# Editing an antibody Fv against FDXACB1

The target was human ferredoxin-fold anticodon-binding domain-containing protein 1 (FDXACB1).

Target sequence: LYPPCYVHDVSFWIDQKKGFDELEFHTVARAVSQDTIISIQFLSRFQHPKTQQVSLCYRLTYQTCDKALTQQQVASMQSQFRKEIQQHLYVIPR

Starting Fv: VH: QVQLVQSGAEVKKPGATVKISCKVSGYTFTSYYMHWVQQAPGKGLEWMGRVDPEDGQTKYDPKFQGRVTITADTSTDTAYMELSSLRSEDTAVYYCARDYNDSQYWRYFDYWGQGTLVTVSS VL: DIVMTQSPDSLAVSLGERATINCKSSQSVLYNPDNKNYLAWYQQKPGQPPKLLIYYASTRESGVPDRFSGSGSGTDFTLTISSLQAEDVAVYYCQQYYSTPTFGQGTKLEQL

Here is the predicted structure of the unmutated complex.
Amino acid sequence: LYPPCYVHDVSFWIDQKKGFDELEFHTVARAVSQDTIISIQFLSRFQHPKTQQVSLCYRLTYQTCDKALTQQQVASMQSQFRKEIQQHLYVIPR
Amino acid sequence: QVQLVQSGAEVKKPGATVKISCKVSGYTFTSYYMHWVQQAPGKGLEWMGRVDPEDGQTKYDPKFQGRVTITADTSTDTAYMELSSLRSEDTAVYYCARDYNDSQYWRYFDYWGQGTLVTVSS
Amino acid sequence: DIVMTQSPDSLAVSLGERATINCKSSQSVLYNPDNKNYLAWYQQKPGQPPKLLIYYASTRESGVPDRFSGSGSGTDFTLTISSLQAEDVAVYYCQQYYSTPTFGQGTKLEQL
Repeated sequence: LYPPCYVHDVSFWIDQKKGFDELEFHTVARAVSQDTIISIQFLSRFQHPKTQQVSLCYRLTYQTCDKALTQQQVASMQSQFRKEIQQHLYVIPR
Repeated sequence: QVQLVQSGAEVKKPGATVKISCKVSGYTFTSYYMHWVQQAPGKGLEWMGRVDPEDGQTKYDPKFQGRVTITADTSTDTAYMELSSLRSEDTAVYYCARDYNDSQYWRYFDYWGQGTLVTVSS
Repeated sequence: DIVMTQSPDSLAVSLGERATINCKSSQSVLYNPDNKNYLAWYQQKPGQPPKLLIYYASTRESGVPDRFSGSGSGTDFTLTISSLQAEDVAVYYCQQYYSTPTFGQGTKLEQL
């Protein structure tokens, strides 16, 4: 019997000169969630036709091995993660 | 034609500071990061850090953090690398290198300076 | 840090013969947003800076002869010189740029 699993997507505009550091993205995700994020899947890349801005979308899966997560705990982690990537990765969450 | 021209060789004593220049021409200096790479005698290449000449933001390898300062002067199109508290193991050739900007955070280096030998001896 | 390990440390190859240099990374260097392997190869001759040969694992830089080719994916990469020329005697380095740049230890290629 597995603990509940929660899936949340995150999308964001990247800074085209600074670029996007995918490894640091994984590092921030694991740090903020204390390793509760067990899977990070790249979903899509979109380039806005007018502004040429690029956005990326990733799917995050939250699960623990030995205690139940609540939807509120996961929502709090997701909110903090969105804030942390804005501060550390030069992105603007959508 | 892209050129990166570095200052000449230096001889330093342990504990001193060295500052190497890298003057660029043939491209827009503020459009590319400038990186510095160390190559000790008989050893491979080690990335030291980089600067964005447009806003002065830097990143450093932890091995050099606290001893290295990388700067850019947009009025002279010149990057600088300063390494303090020199040790004998800092004897090396130091290269400046331009990255290729393709909207990735980390990049490869398409143009390199000629290198500057720094010798640290008592 | 992603550790890059080259093999062999040195090799000697006769003119006109094939040279093969391997590079292994401690983790994948595949950048998911563009699905490219962030792996470069450099040539360095004595007293000279490194010269870029290959980027994205297999794309040859402008002006690099066709005898140089790169292949591989993920963690295992190969630089091949199909027919060795005298001017190809050098040290060759791989470099990943998926994260903070790191280089392999180098492979010295000599004429047999």

All structures and outcomes here were computed predictions, and none was tested in the laboratory.

## The first CDR of each chain

The first variant carried L:p.Pro33Leu and was predicted to bind more weakly than the starting design, which remained the template, or best design so far. (H: and L: mark the binder's heavy and light chains, with numbering sequential along each chain.) In CDR-L1, L:Pro33 had rested against Phe42 and Leu56 on the target's strands. With leucine, the complex could not be modelled reliably. Proline restricts the backbone, so its effect on loop shape may have mattered alongside its nonpolar surface.

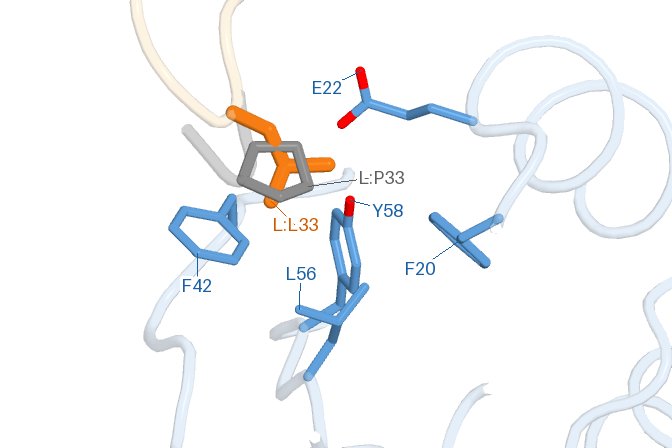
The edit L:p.Pro33Leu, with the old side chain in gray, the new one in orange, and target Phe42, Leu56 and their neighbours in blue. The close-ups each come from a single predicted structure, whose polar contacts are dashed; the text follows the consensus of the predictions, so the two can differ.

Next, H:p.Ser31Asp in CDR-H1 gave a predicted gain and entered the template. Serine and aspartate both only grazed target Lys17, so no new contact explained the result. A negative charge near that lysine may have helped through longer-range attraction.

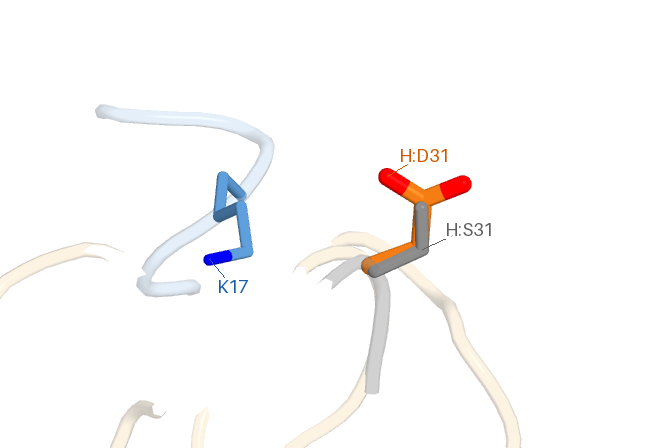
The edit H:p.Ser31Asp with target Lys17.

## The target's loop from Gln16 to Asp21

With H:p.Tyr105Trp in CDR-H3, the predicted loss was large, and the edit was dropped. The tyrosine had lain against target Gly19, Phe20, Asp21 and Tyr90, whereas the tryptophan variant had no dependable placement. The larger indole ring perhaps could not fit so close to the target's loop.

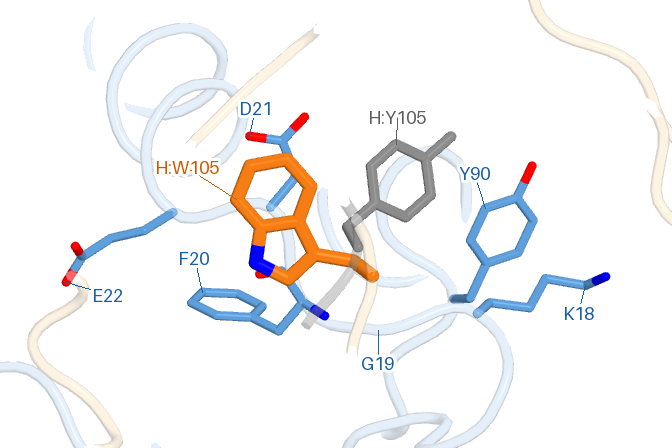
The edit H:p.Tyr105Trp with target Lys18 through Glu22 and Tyr90.

A variant combining H:p.Asp52Asn and L:p.Asn32Thr was predicted to bind far more weakly, leaving the template unchanged. In CDR-H2, H:Asp52 had formed salt bridges with target Lys17 and Lys18. In CDR-L1, L:Asn32 had hydrogen-bonded to target Glu22 and touched Phe42. One edit removed a charge and the other added a branch beside the backbone, but the new complex was too uncertain to interpret, and this variant could not separate their effects.

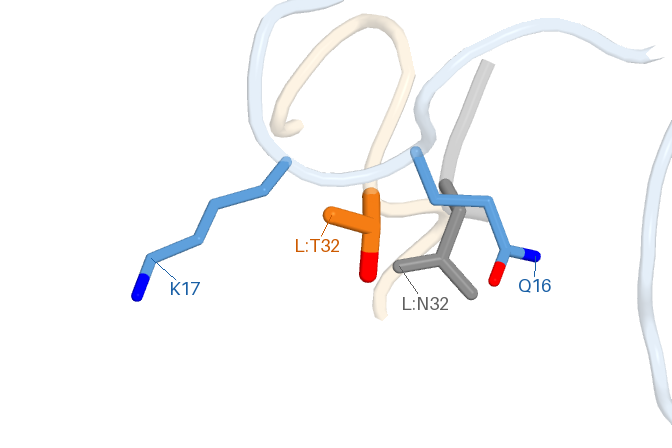
The edit L:p.Asn32Thr, with the old binder superimposed on the new pose and target Gln16 and Lys17 drawn.

## The target's helix at Glu22

Together, L:p.Tyr31Lys and L:p.Asn32Gly produced a predicted loss and were set aside. L:Tyr31 had hydrogen-bonded to the backbone of target Phe20 and leaned on Phe20 and Glu22. Lysine scarcely reached Glu22 despite its opposite charge, and glycine kept none of the asparagine's contacts. A few contacts formed elsewhere, but others disappeared, including the bond from H:Trp106 to target Asp21. Complementary charge seemed a poor substitute for well-placed hydrogen bonds.

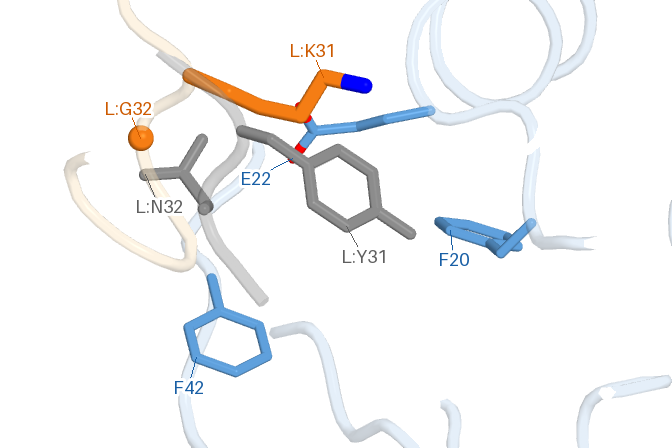
The edits L:p.Tyr31Lys and L:p.Asn32Gly with target Phe20, Glu22 and Phe42.

The variant with H:p.Gln104Ser and L:p.Asn32Ser was predicted to bind more tightly and became the template. L:Ser32 preserved both the backbone and side-chain hydrogen bonds to target Glu22, along with the contact on Phe42. H:Ser104, like the glutamine before it, only brushed target Lys18 through Phe20, but its neighbour H:Tyr105 gained a backbone-to-backbone bond with target Phe20. Smaller side chains may have let the loops settle closer, though neither edit could be credited alone.

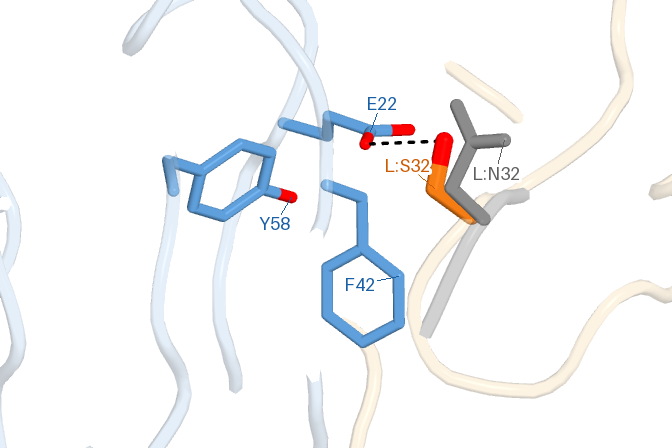
The edit L:p.Asn32Ser with target Glu22, Phe42 and Tyr58.

In CDR-L3, L:p.Tyr98Phe brought a large predicted loss, so tyrosine stayed. The ring still touched target Leu23, but the hydrogen bond and packing with target Glu22 were gone. Because the two side chains differ by only a hydroxyl, that group's bond to the carboxylate was probably an important anchor.

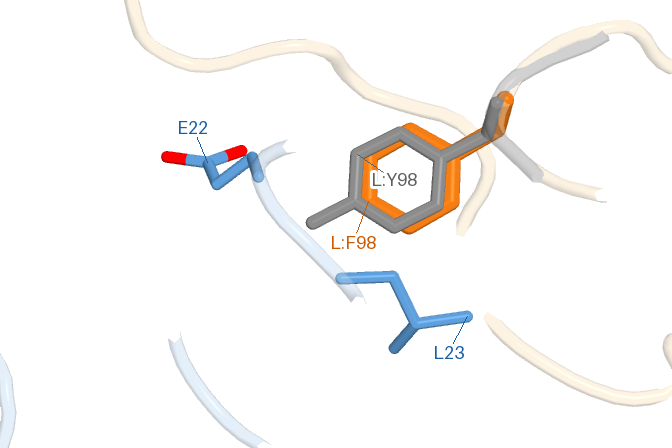
The edit L:p.Tyr98Phe with target Glu22 and Leu23.

## CDR-H2 and the target's lysines

The edit H:p.Gln57His left predicted binding about the same and was not adopted. Glutamine had hydrogen-bonded to target Lys18 and Tyr90, while histidine kept only the bond to Tyr90. A neutral partner for Lys18 appeared dispensable, perhaps because H:Asp52 and H:Asp55 already paired with it.

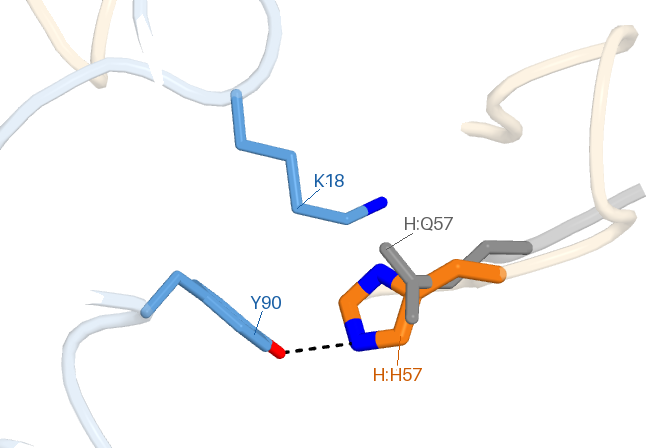
The edit H:p.Gln57His with target Lys18 and Tyr90.

Pairing H:p.Gln57Asp with L:p.Ser32Lys led to a large predicted loss, and neither was kept. H:Asp57 made a salt bridge with target Lys18 and retained the bond to Tyr90. However, L:Lys32 lost the serine's hydrogen bonds to target Glu22, and H:Ser103, H:Tyr105 and L:Tyr31 all lost theirs to the backbone of target Phe20. The long lysine was the likelier cause, although it was never tried alone.

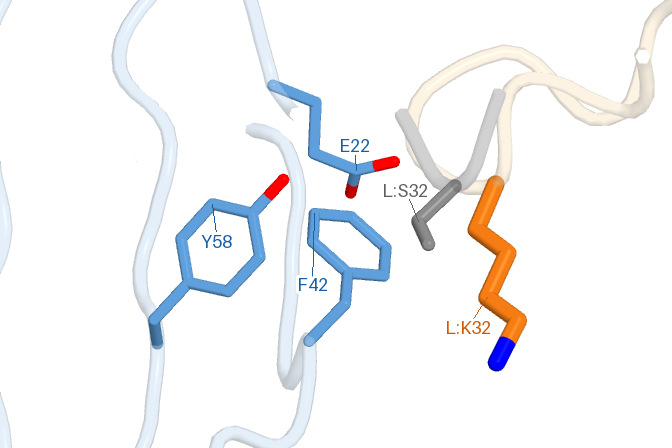
The edit L:p.Ser32Lys with target Glu22, Phe42 and Tyr58.

Combining H:p.Gln57Glu with H:p.Ser103Ile yielded a large predicted gain, and both joined the template. H:Glu57 formed a salt bridge with target Lys18 and lay against Tyr90 while still hydrogen-bonding to it. In CDR-H3, H:Ile103 kept the backbone bond to target Phe20 and added nonpolar contact with Ile14 on a target strand. The charge pairing, the added packing or both could have been responsible.

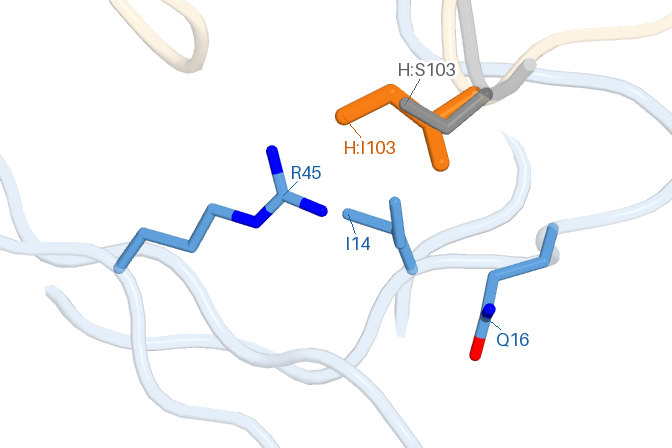
The edit H:p.Ser103Ile with target Ile14, Gln16 and Arg45.

Carrying H:p.Asp52Asn alone, the next variant was predicted to bind far more weakly and was discarded. Aspartate had bridged target Lys17 and Lys18, and with asparagine no trustworthy binding mode emerged. Since the two are similar in size, the missing charge was the probable cause. This edit might also have sufficed for the earlier loss alongside L:p.Asn32Thr, leaving the threonine's effect unknown.

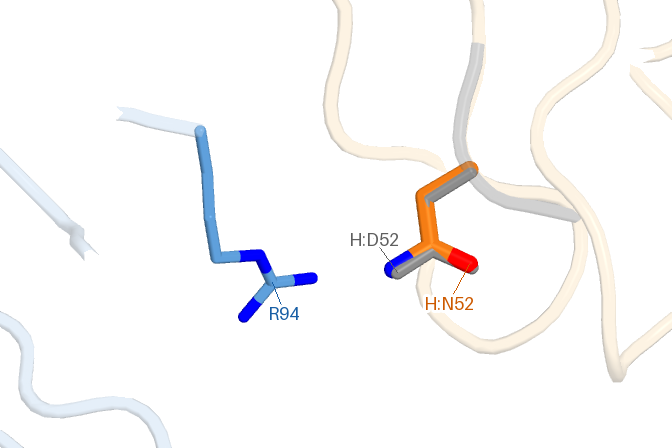
The edit H:p.Asp52Asn, with the old binder superimposed on the new pose and target Arg94 drawn.

## The target's strands

The edit L:p.Pro33Tyr caused a large predicted loss, and the template kept proline. Tyrosine maintained contact with target Phe42 and Leu56 and also reached Glu22. Although CDR-H3 gained contacts with target Gln16, L:Tyr31 lost its bond to target Phe20, H:Trp106 lost its bond to target Asp21, and H:Tyr105 left target Tyr90. As with leucine, a bulkier residue lacking proline's constraint may have disturbed the wider fit.

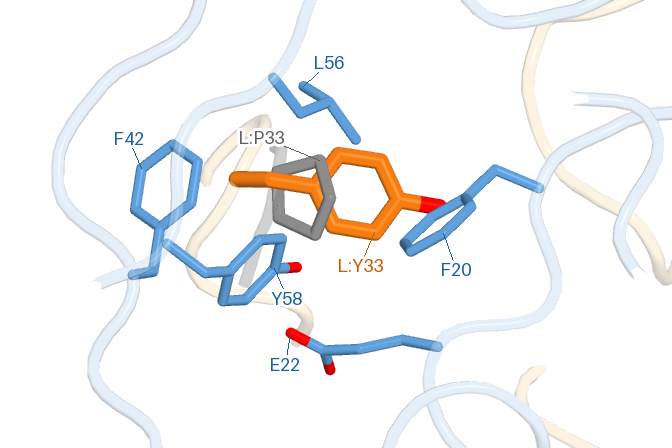
The edit L:p.Pro33Tyr with target Phe20, Glu22, Phe42, Leu56 and Tyr58.

A variant bearing H:p.Ile103His and L:p.Tyr31Leu was predicted to bind much more weakly and was not carried forward. Histidine engaged target Gln16 in place of Ile14 and Phe20, while leucine touched only target Glu22. Both positions, along with H:Tyr105, lost their hydrogen bonds to the backbone of target Phe20, and CDR-L3 lost some packing on the target's helix. These changes plausibly explained the loss, without showing which edit drove it.

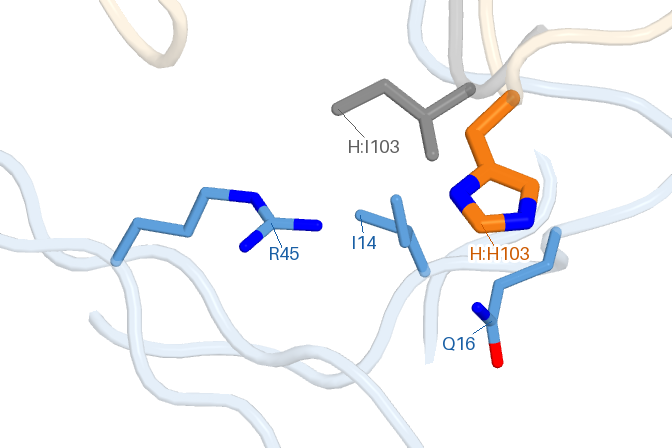
The edit H:p.Ile103His with target Ile14, Gln16 and Arg45.

With H:p.Ile103Asp, predicted binding was essentially unchanged, and isoleucine stayed. Aspartate preserved the contact with target Ile14 and the backbone bond to Phe20, adding a hydrogen bond to target Gln16 and a salt bridge with Arg45. Contacts around target Lys17 and Lys18 also shifted. The extra bonds brought no net benefit, possibly because stripping water from a carboxylate offset them.

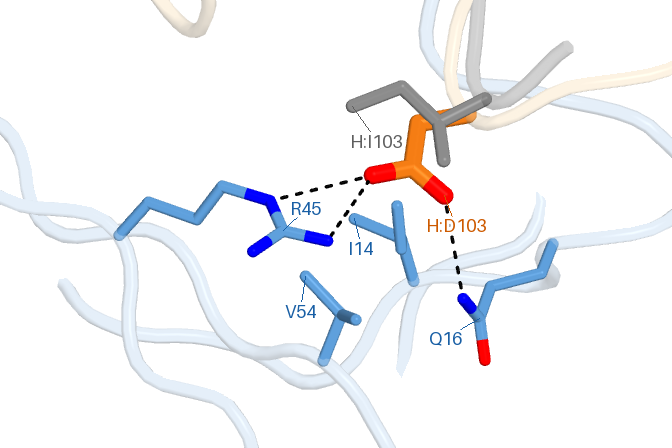
The edit H:p.Ile103Asp with target Ile14, Gln16, Arg45 and Val54.

## The whole interface

The best design carried H:p.Ser31Asp, H:p.Gln57Glu, H:p.Ser103Ile, H:p.Gln104Ser and L:p.Asn32Ser. It was predicted to bind far more tightly than the starting Fv, with a confidently modelled interface.

Final Fv: VH: QVQLVQSGAEVKKPGATVKISCKVSGYTFTDYYMHWVQQAPGKGLEWMGRVDPEDGETKYDPKFQGRVTITADTSTDTAYMELSSLRSEDTAVYYCARDYNDISYWRYFDYWGQGTLVTVSS VL: DIVMTQSPDSLAVSLGERATINCKSSQSVLYSPDNKNYLAWYQQKPGQPPKLLIYYASTRESGVPDRFSGSGSGTDFTLTISSLQAEDVAVYYCQQYYSTPTFGQGTKLEQL

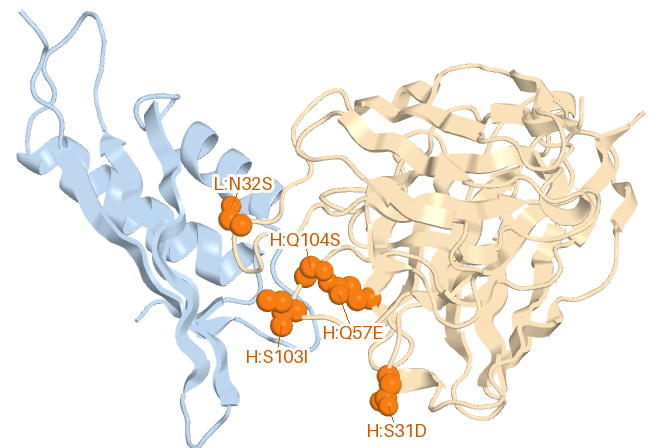
The final complex, with the target in pale blue, the binder in pale orange and the side chains that differ from the start as orange spheres.

The predictions favored acidic side chains around target Lys17 and Lys18, most clearly H:Asp52 and H:Asp31, with further salt bridges from H:Glu54, H:Asp55 and H:Glu57. At target Glu22, they favored hydrogen-bond donors, namely the hydroxyl of L:Tyr98 and a small polar residue such as L:Ser32. The best design also held the backbone of target Phe20 through L:Tyr31, H:Tyr105 and H:Ile103, where aspartate served about as well, and set the compact L:Pro33 against target Phe42 and Leu56.

The predictions argued against neutralizing H:Asp52, removing the hydroxyl of L:Tyr98, or enlarging L:Pro33 or H:Tyr105. On the less certain evidence of paired edits, they also disfavored replacing L:Tyr31 or putting glycine or lysine in place of L:Ser32.